# Tuning a minibinder against a nitroreductase domain-containing protein

The target, a nitroreductase domain-containing protein from the PS1 clade: MTTVSEAILSRRSIRSFLDKPVPPDLISKIITQAARAPSGGNLQPWYVDIVTEDSHKRLLDLIQTKIASNPTGETKHYDFYPSDLPDKYTNRRRATGAGLYEAMGIAYDDKEARWDAMKLNWAFFGAPVGLFFSIDKFMGKNQWCHLGMLMQNISLLAIENGLATCMQEAWAVYSDTMHEFLNLPEERIFYCGMALGYEDKNAPVNKFITKRENITEFVSFID

The starting binder, 63 residues long: MEKEPFTEEVFLEKIDELMKYFDDGFIDINDPEVRRKVEEYAEKYIFPSPSNFLDILRFMFPL

Computed backbone of the complex, before any changes:
């Protein structure tokens, strides 16, 4: 039995998966339990689309044609990062990226290998299941936060069931394609994806572990 | 004048042109020269905006 602490402490973004199928009933069980995530007024602002089997193949074929003809993506529906991030955050992102590419054995000046590595996002890192998340455009900051709580519950329940995940913002680079593929209504905004599958524990990239700041950096006890 | 297709080959060529602005394996997307070059590419090639190119750089070269 996996404790909450064990799931939280072991959860990592897995970037290489076995092609072993995930039972559909297991996916449904995980999402059903994940929907216990809180939301203000119990609005439950989340939408989840599951891509597996034939739709998985169709999406991967489609996205390859989009990448080939437009590697910089489509018109953005939202910004991935604030502009002009302070050094504190930029330094954290640089350290994480450096560690990740070191784990993959990819030199910083090997642009072809780096592009190939990034394109793995659009193949779910080999995972057989993709989850996609969207929310109605009129929802505000709180509802986006609640969507994030659902997504984190999915990641933890995946671990309890011997699965692994990777949250993937890169799918939003092709948001128009994703809206069409998933048949999202106009009032919806596509957020991101999540690879879901069994971890390839022999892959060096999966040994990379991100650091966390000391609690004194973000916690204060108010007298 | 019509813009040219922005294929993966062209994209990688433009990354090569930007490599001289890298500092210790990182590129500063706020560097005026980097931004000017990306804006120049957006005038010559078909792609949505300079910020799209910069986002891809951010993913490939953590900035």
């Amino acid at each position: 039995m996996t404790t909450v602490s064990e799931a939280i402490l072991s959860r990592r973004s897995i970037r290489s998966f076995l092609d072993k199928p995930v039972p559909p009933d297991l996916i449904s069980k995980i999402i059903t339990q994940a929907a216990r995530a809180p939301s203000g007024g119990n609005l439950q602002p989340w939408y989840v689309d599951i891509v597996t089997e034939d739709s998985h193949k169709r999406l991967l074929d489609l996205i390859q044609t989009k990448i080939a003809s437009n590697p910089t993506g489509e018109t953005k529906h939202y910004d991935f990062y604030p502009s002009d991030l302070p050094d504190k955050y930029t330094n954290r992102r640089r350290a994480t990226g450096a560690g990740l590419y070191e784990a993959m054995g990819i030199a910083y000046d090997d642009k072809e290998a780096r592009w190939d590595a990034m394109k793995l996002n659009w193949a779910f890192f080999g995972a057989p299941v993709g989850l996609f998340f969207s929310i109605d455009k009129f929802m505000g900051k709180n509802q986006w936060c609640h969507l994030g709580m659902l997504m984190q519950n999915i990641s933890l329940l995946a671990i309890e069931n011997g699965l692994a995940t990777c949250m993937q913002e890169a799918w939003a680079v092709y948001s128009d394609t994703m809206h069409e593929f998933l048949n999202l209504p106009e009032e919806r905004i596509f957020y991101c994806g999540m690879a879901l599958g069994y971890e390839d524990k022999n892959a060096p990239v999966n040994k990379f572990i991100t650091k966390r700041e000391n609690i004194t950096e973000f916690v204060s006890f108010i007298d | 004048m019509e813009k040219e297709p922005f294929t993966e080959e062209v994209f990688l060529e433009k990354i090569d042109e930007l490599m001289k602005y890298f500092d210790d394996g990182f590129i500063d997307i706020n560097d005026p020269e980097v931004r000017r070059k990306v804006e120049e590419y957006a005038e010559k090639y078909i792609f949505p905006s300079p910020s799209n190119f910069l986002d891809i750089l951010r993913f490939m070269f953590p900035l």

The site combined helices and loops of the target. The helices supplied Ile67, Ala68, Arg93, Arg94, Tyr101 and a stretch bearing Lys111, Arg114, Trp115, Met118 and Lys119. The loops supplied Asn70 through Lys76, along with Phe80, Tyr108 and Asp109. The binder approached with its first and third helices and several loops.

All complexes described here were modelled, and the binding outcomes are predictions drawn from them, not measurements. Each round added a mutation to the reference, meaning the best design so far, which was initially the starting binder.

## Round 1: I15R

Ile15, in the binder's first helix, lay against the target's Lys111. In the I15R variant, the predicted hold on the target was far weaker, and the reference stayed.

The model could not place this binder reliably. Arginine probably brought an unwelcome positive charge near the lysine while removing a hydrophobic partner for its carbon chain.

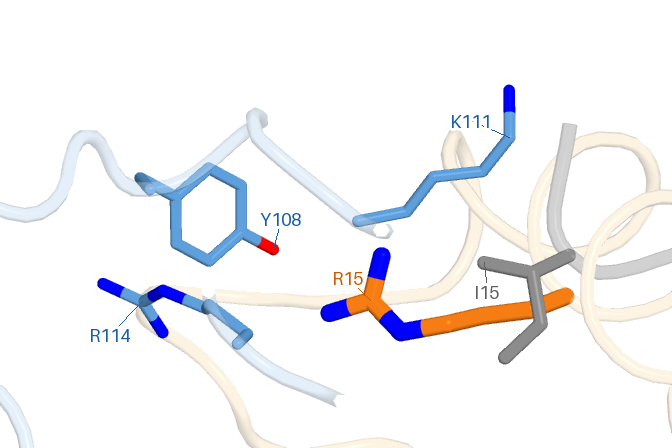
I15R near target Tyr108, Lys111 and Arg114, with the old side chain gray, the new one orange and target residues blue. Throughout, dashed lines are the polar contacts of just the one model drawn; the discussion ignores those that don't recur across predictions.

## Round 2: M60R

Met60, in the binder's third helix, touched target Arg114, Trp115 and Met118, and its backbone hydrogen-bonded to Tyr101 and Arg114. Were the binder to take on M60R, the expected result would be a loss of binding. The mutation was dropped.

Of those partners, Arg60 kept only Met118. A positive charge likely suited neither the greasy surface nor the neighboring Arg114.

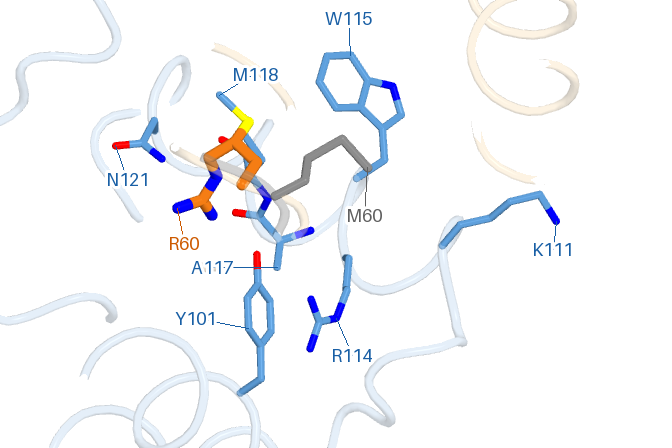
M60R among target residues including Tyr101, Arg114, Trp115 and Met118.

## Round 3: N30D

Asn30, in a binder loop, hydrogen-bonded to target Asp84. When N30D went into the binder, predicted affinity rose, and this variant became the reference.

Asp30 formed a salt bridge with target Arg94 instead. The binder's Met19 and the backbone of its Ile27 also engaged target Tyr108, although Phe26 left Arg94. The new charge pairing plausibly drove the gain, perhaps helped by the loop settling against Tyr108.

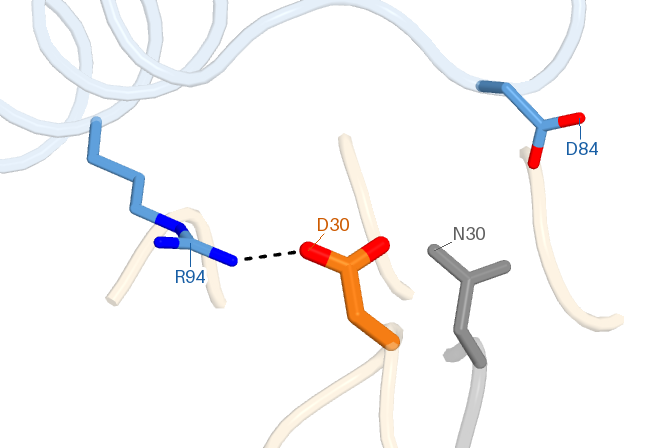
N30D with target Asp84 and Arg94.

## Round 4: L12W

Leu12, in the binder's first helix, rested against target Lys111 and Trp115. The predicted call on L12W was sharply reduced binding, so leucine stayed.

Trp12 kept both partners and added target Glu112, but the binder's Glu8 lost its hydrogen bond to Trp115 and its contact with Ala68, and Phe6 left Pro71. The bulky indole probably pushed the helix out of position.

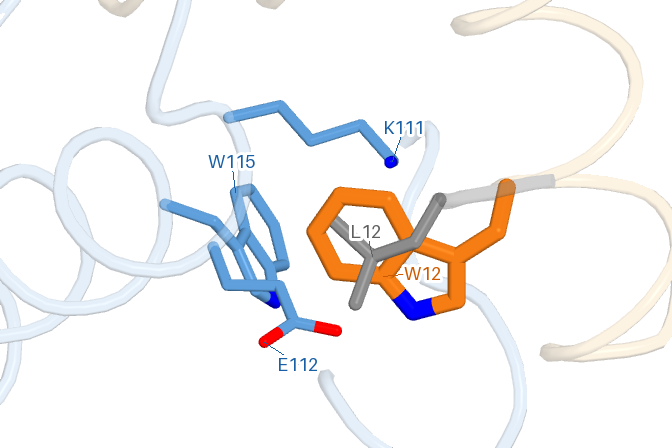
L12W with target Lys111, Glu112 and Trp115.

## Round 5: D55E

Asp55, in the binder's third helix, formed a salt bridge with target Lys76 and touched Phe80. With D55E, the modelled hold on the target was weaker, and the reference stood.

Glu55 merely grazed target Lys76, Phe80 and Tyr81, and contacts with Tyr108 were lost elsewhere. The charge was unchanged, so the extra methylene likely misplaced the carboxylate.

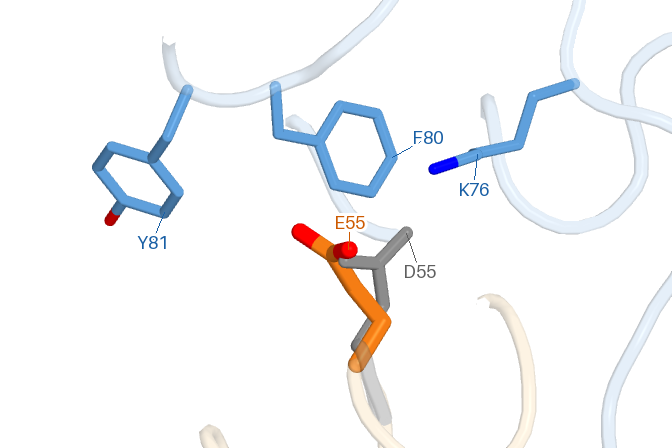
D55E with target Lys76, Phe80 and Tyr81.

## Round 6: I27F

Ile27, in a binder loop, hydrogen-bonded through its backbone to target Tyr108. Adopting I27F was expected to leave binding about the same, and it was not carried forward.

Phe27 made the same bond. A backbone interaction can survive a change of side chain, which probably explains the tolerance.

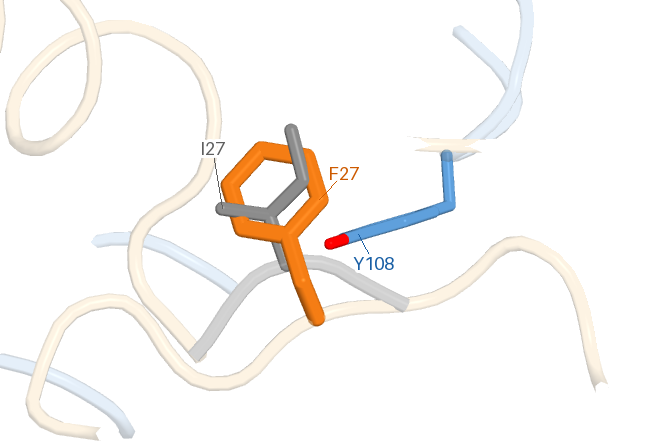
I27F beside target Tyr108.

## Round 7: E8W

Glu8, in the binder's first helix, touched target Ile67 and Ala68, hydrogen-bonded to Trp115 and formed a salt bridge with Lys119. With E8W in place, predicted affinity fell steeply, so glutamate stayed.

No dependable bound arrangement emerged. Tryptophan can neither pair with a lysine's charge nor accept a hydrogen bond as a carboxylate does, and its bulk may have added to the cost.

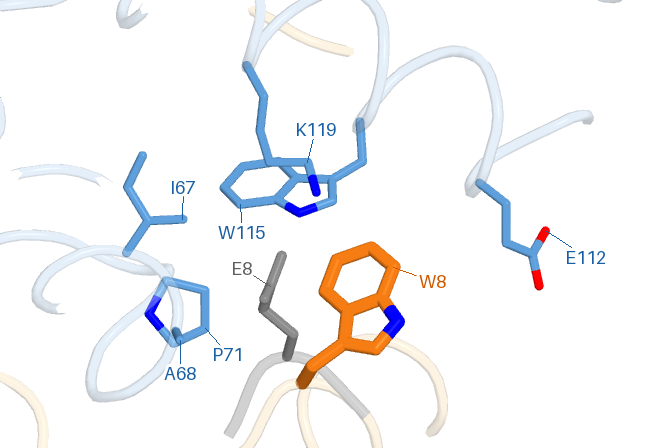
E8W among target residues including Ile67, Ala68, Trp115 and Lys119.

## Round 8: F11D

Phe11, also in the binder's first helix, nestled against target Pro71, Thr72 and Trp115. For F11D, the prediction was greatly reduced binding, and the mutation was discarded.

The binder's position again became uncertain. A short, charged side chain presumably could not cover this largely nonpolar patch and would be costly to strip of water.

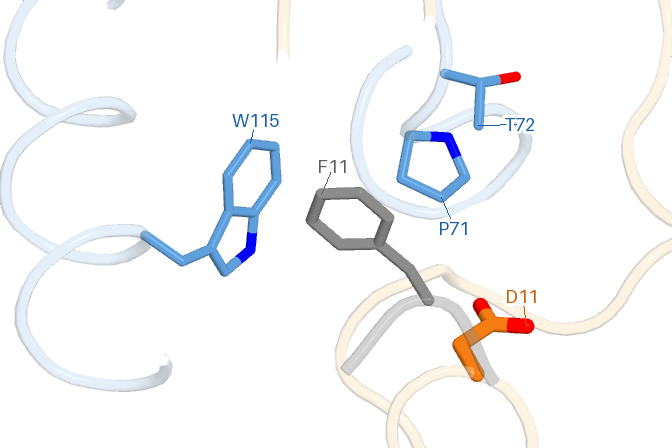
F11D with target Pro71, Thr72 and Trp115.

## Round 9: R58Q

Arg58, in the binder's third helix, leaned on target Tyr81 and sat near the like charge of Arg93. In the R58Q variant, the computed hold was weaker, so arginine stayed.

Gln58 touched Arg93 but not Tyr81. Elsewhere, the binder's Phe26, Ile27 and Phe61 lost contact with target Tyr108, and Asp30 lay close to the negative Asp84. These shifts apparently outweighed any relief from charge repulsion.

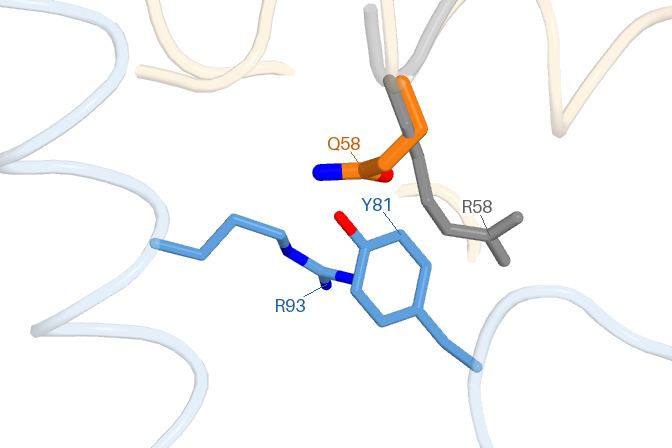
R58Q with target Tyr81 and Arg93.

## Round 10: M60F

In the current reference, binder Met60 touched target Arg114, Trp115 and Met118, with a backbone hydrogen bond to Arg114. Taking on M60F was predicted to bring a large loss of binding, and the reference stood.

Like arginine earlier, phenylalanine kept only Met118 of those partners, and contacts with target Tyr108 disappeared too. Hydrophobicity alone seemed insufficient: the position probably needed a side chain that was slender and flexible as well as uncharged.

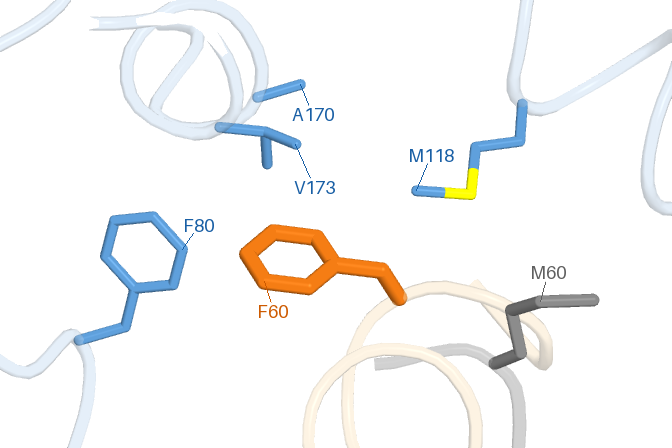
M60F with target Phe80, Met118, Ala170 and Val173, the old binder laid onto the new pose.

## Round 11: F26M

Phe26, in a binder loop, lay against target Tyr108. When F26M was introduced, predicted affinity roughly held, and the reference was retained.

Met26 also touched Tyr108, suggesting that this contact called for nonpolar surface but not specifically an aromatic ring.

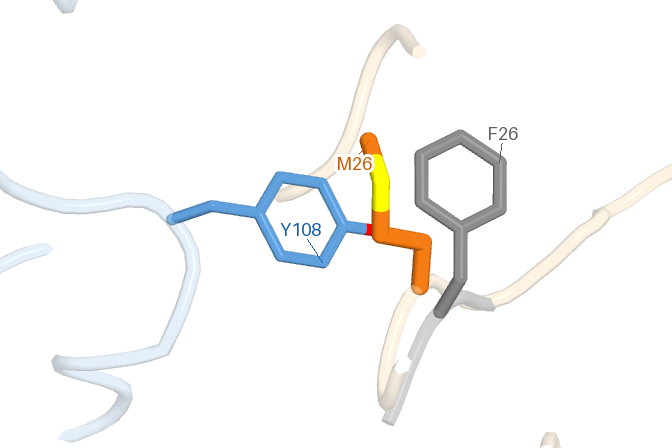
F26M beside target Tyr108.

## Round 12: F59I

Phe59, in the binder's third helix, touched target Met118 and hydrogen-bonded through its backbone to Tyr101. The predicted verdict on F59I was little change in binding, and it was not adopted.

Ile59 preserved both interactions, so the ring appeared dispensable.

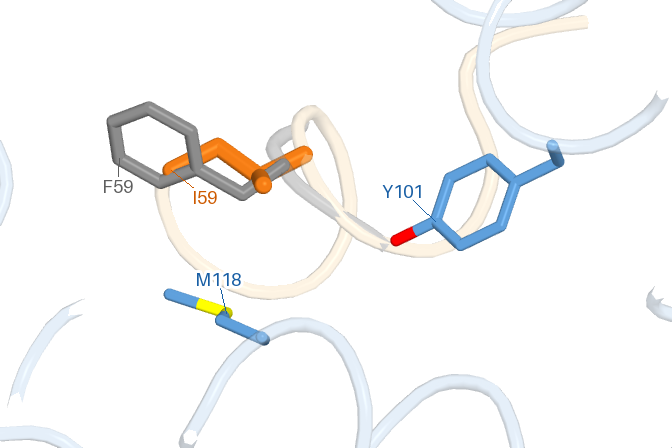
F59I with target Tyr101 and Met118.

## Round 13: F59V

Binder Phe59, still against target Met118 and bonded to Tyr101, was next replaced by valine. In the F59V variant, the predicted hold was stronger. It became the reference, now carrying N30D and F59V.

Val59 had the same partners as phenylalanine and isoleucine, so its own contacts did not explain the gain. Elsewhere, binder Glu8 gained a backbone hydrogen bond with target Ala68, Ser51 bonded to Lys76 and Arg58 touched Arg93, while some other contacts lapsed. The smaller side chain may have let the binder seat differently.

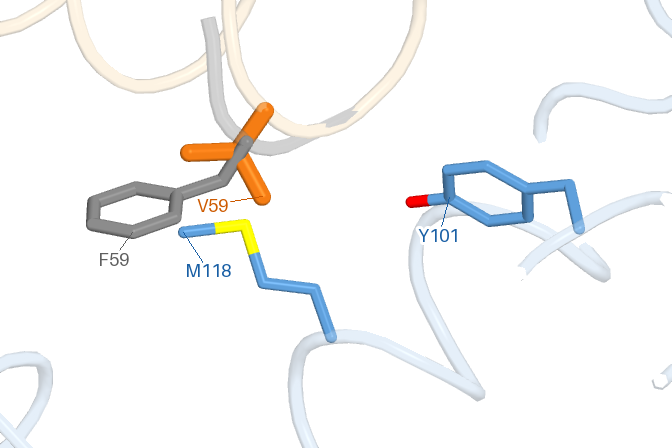
F59V with target Tyr101 and Met118.

## Round 14: F61L

Phe61, in the binder's C-terminal loop, contacted target Tyr108, Lys111 and Arg114. Were the binder to acquire F61L, the expected result would be poorer binding. Phenylalanine stayed.

Leu61 reached only Tyr108. The broad ring probably spanned these residues better, and an aromatic face can also interact favorably with positive groups.

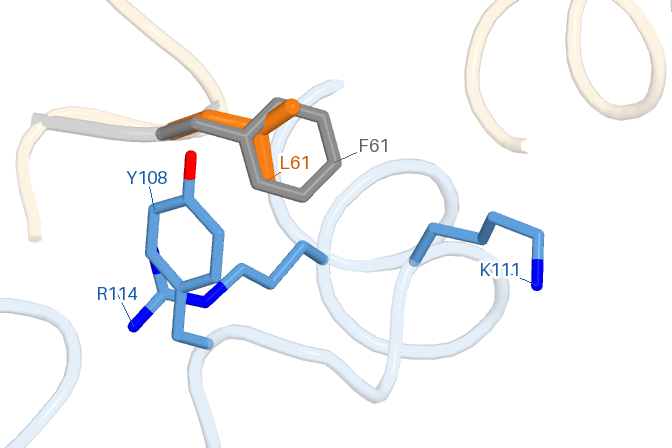
F61L with target Tyr108, Lys111 and Arg114.

## Round 15: S49N

Ser49, in a binder loop, had no persistent contact with the target. Putting in S49N made predicted affinity fall sharply, and the reference stood.

Asn49 hydrogen-bonded to the backbone of target Glu74, but binder Pro48 lost contact with that residue and Ser51 lost its bond to Lys76. Other contacts formed nearby, so the size of the loss was not well explained. Serine may have helped shape the loop leading into the third helix.

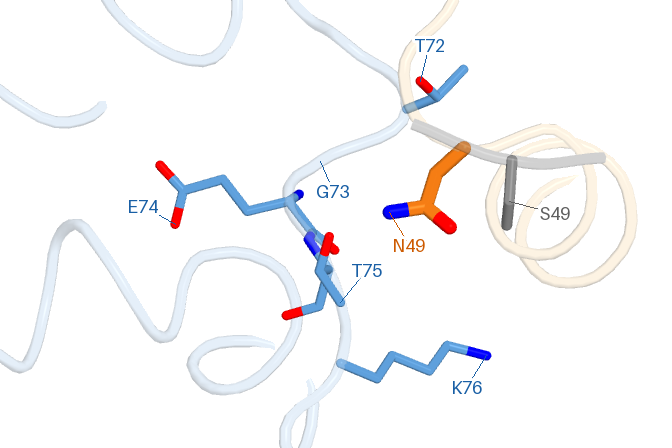
S49N beside the target loop from Thr72 to Lys76.

## Round 16: F61S

Binder Phe61, still spanning target Tyr108, Lys111 and Arg114, was changed to serine. The predicted call on F61S was much weaker binding, and it was set aside.

The model found no convincing placement for this binder. The progression from phenylalanine through leucine to serine suggested that this spot rewarded a large nonpolar surface.

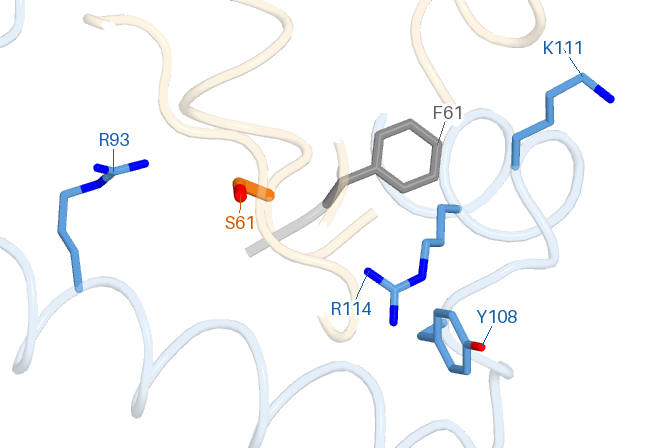
F61S with target Arg93, Tyr108, Lys111 and Arg114.

## Round 17: F53I

Phe53, in the binder's third helix, rested on target Thr72. In the F53I variant, the modelled hold was weaker, and the reference stayed.

Ile53 still touched Thr72, so the contacts offered no explanation. The ring may have supported the binder's own fold.

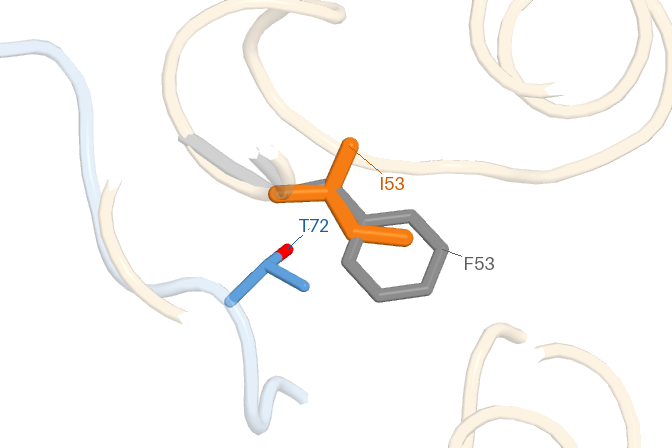
F53I beside target Thr72.

## The best design

The best design came from round 13 and carried N30D and F59V. It was predicted to bind far better than the starting binder, with a confidently modelled interface.

Its sequence: MEKEPFTEEVFLEKIDELMKYFDDGFIDIDDPEVRRKVEEYAEKYIFPSPSNFLDILRVMFPL

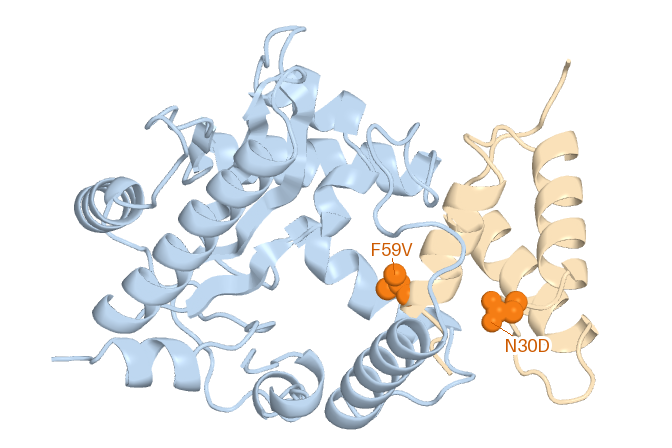
The whole final complex, with the target pale blue, the binder pale orange and the side chains that differ from the start as orange spheres.

## What this target wants from a binder

The predictions favored closely fitted hydrophobic side chains around the target helix bearing Lys111, Arg114, Trp115 and Met118. On the binder, that meant Phe11, Leu12 and Ile15 in the first helix, flexible Met60 and aromatic Phe61. At binder position 59, small valine did best. Phe53 was preferred over isoleucine beside target Thr72.

They also favored acidic side chains facing the target's positive groups: binder Glu8 with Lys119, Asp30 with Arg94 and Asp55 with Lys76, where the longer glutamate did worse. Binder Arg58 was worth keeping despite its charged neighbor, as was Ser49 despite lacking a lasting contact. Positions 26 and 27, beside target Tyr108, tolerated the hydrophobic swaps tried.

The models argued against charge at binder positions 11, 15 and 60, bulky rings at 8, 12 and 60, and smaller side chains at 61. A new contact was no guarantee of better predicted binding when the surrounding interactions gave way.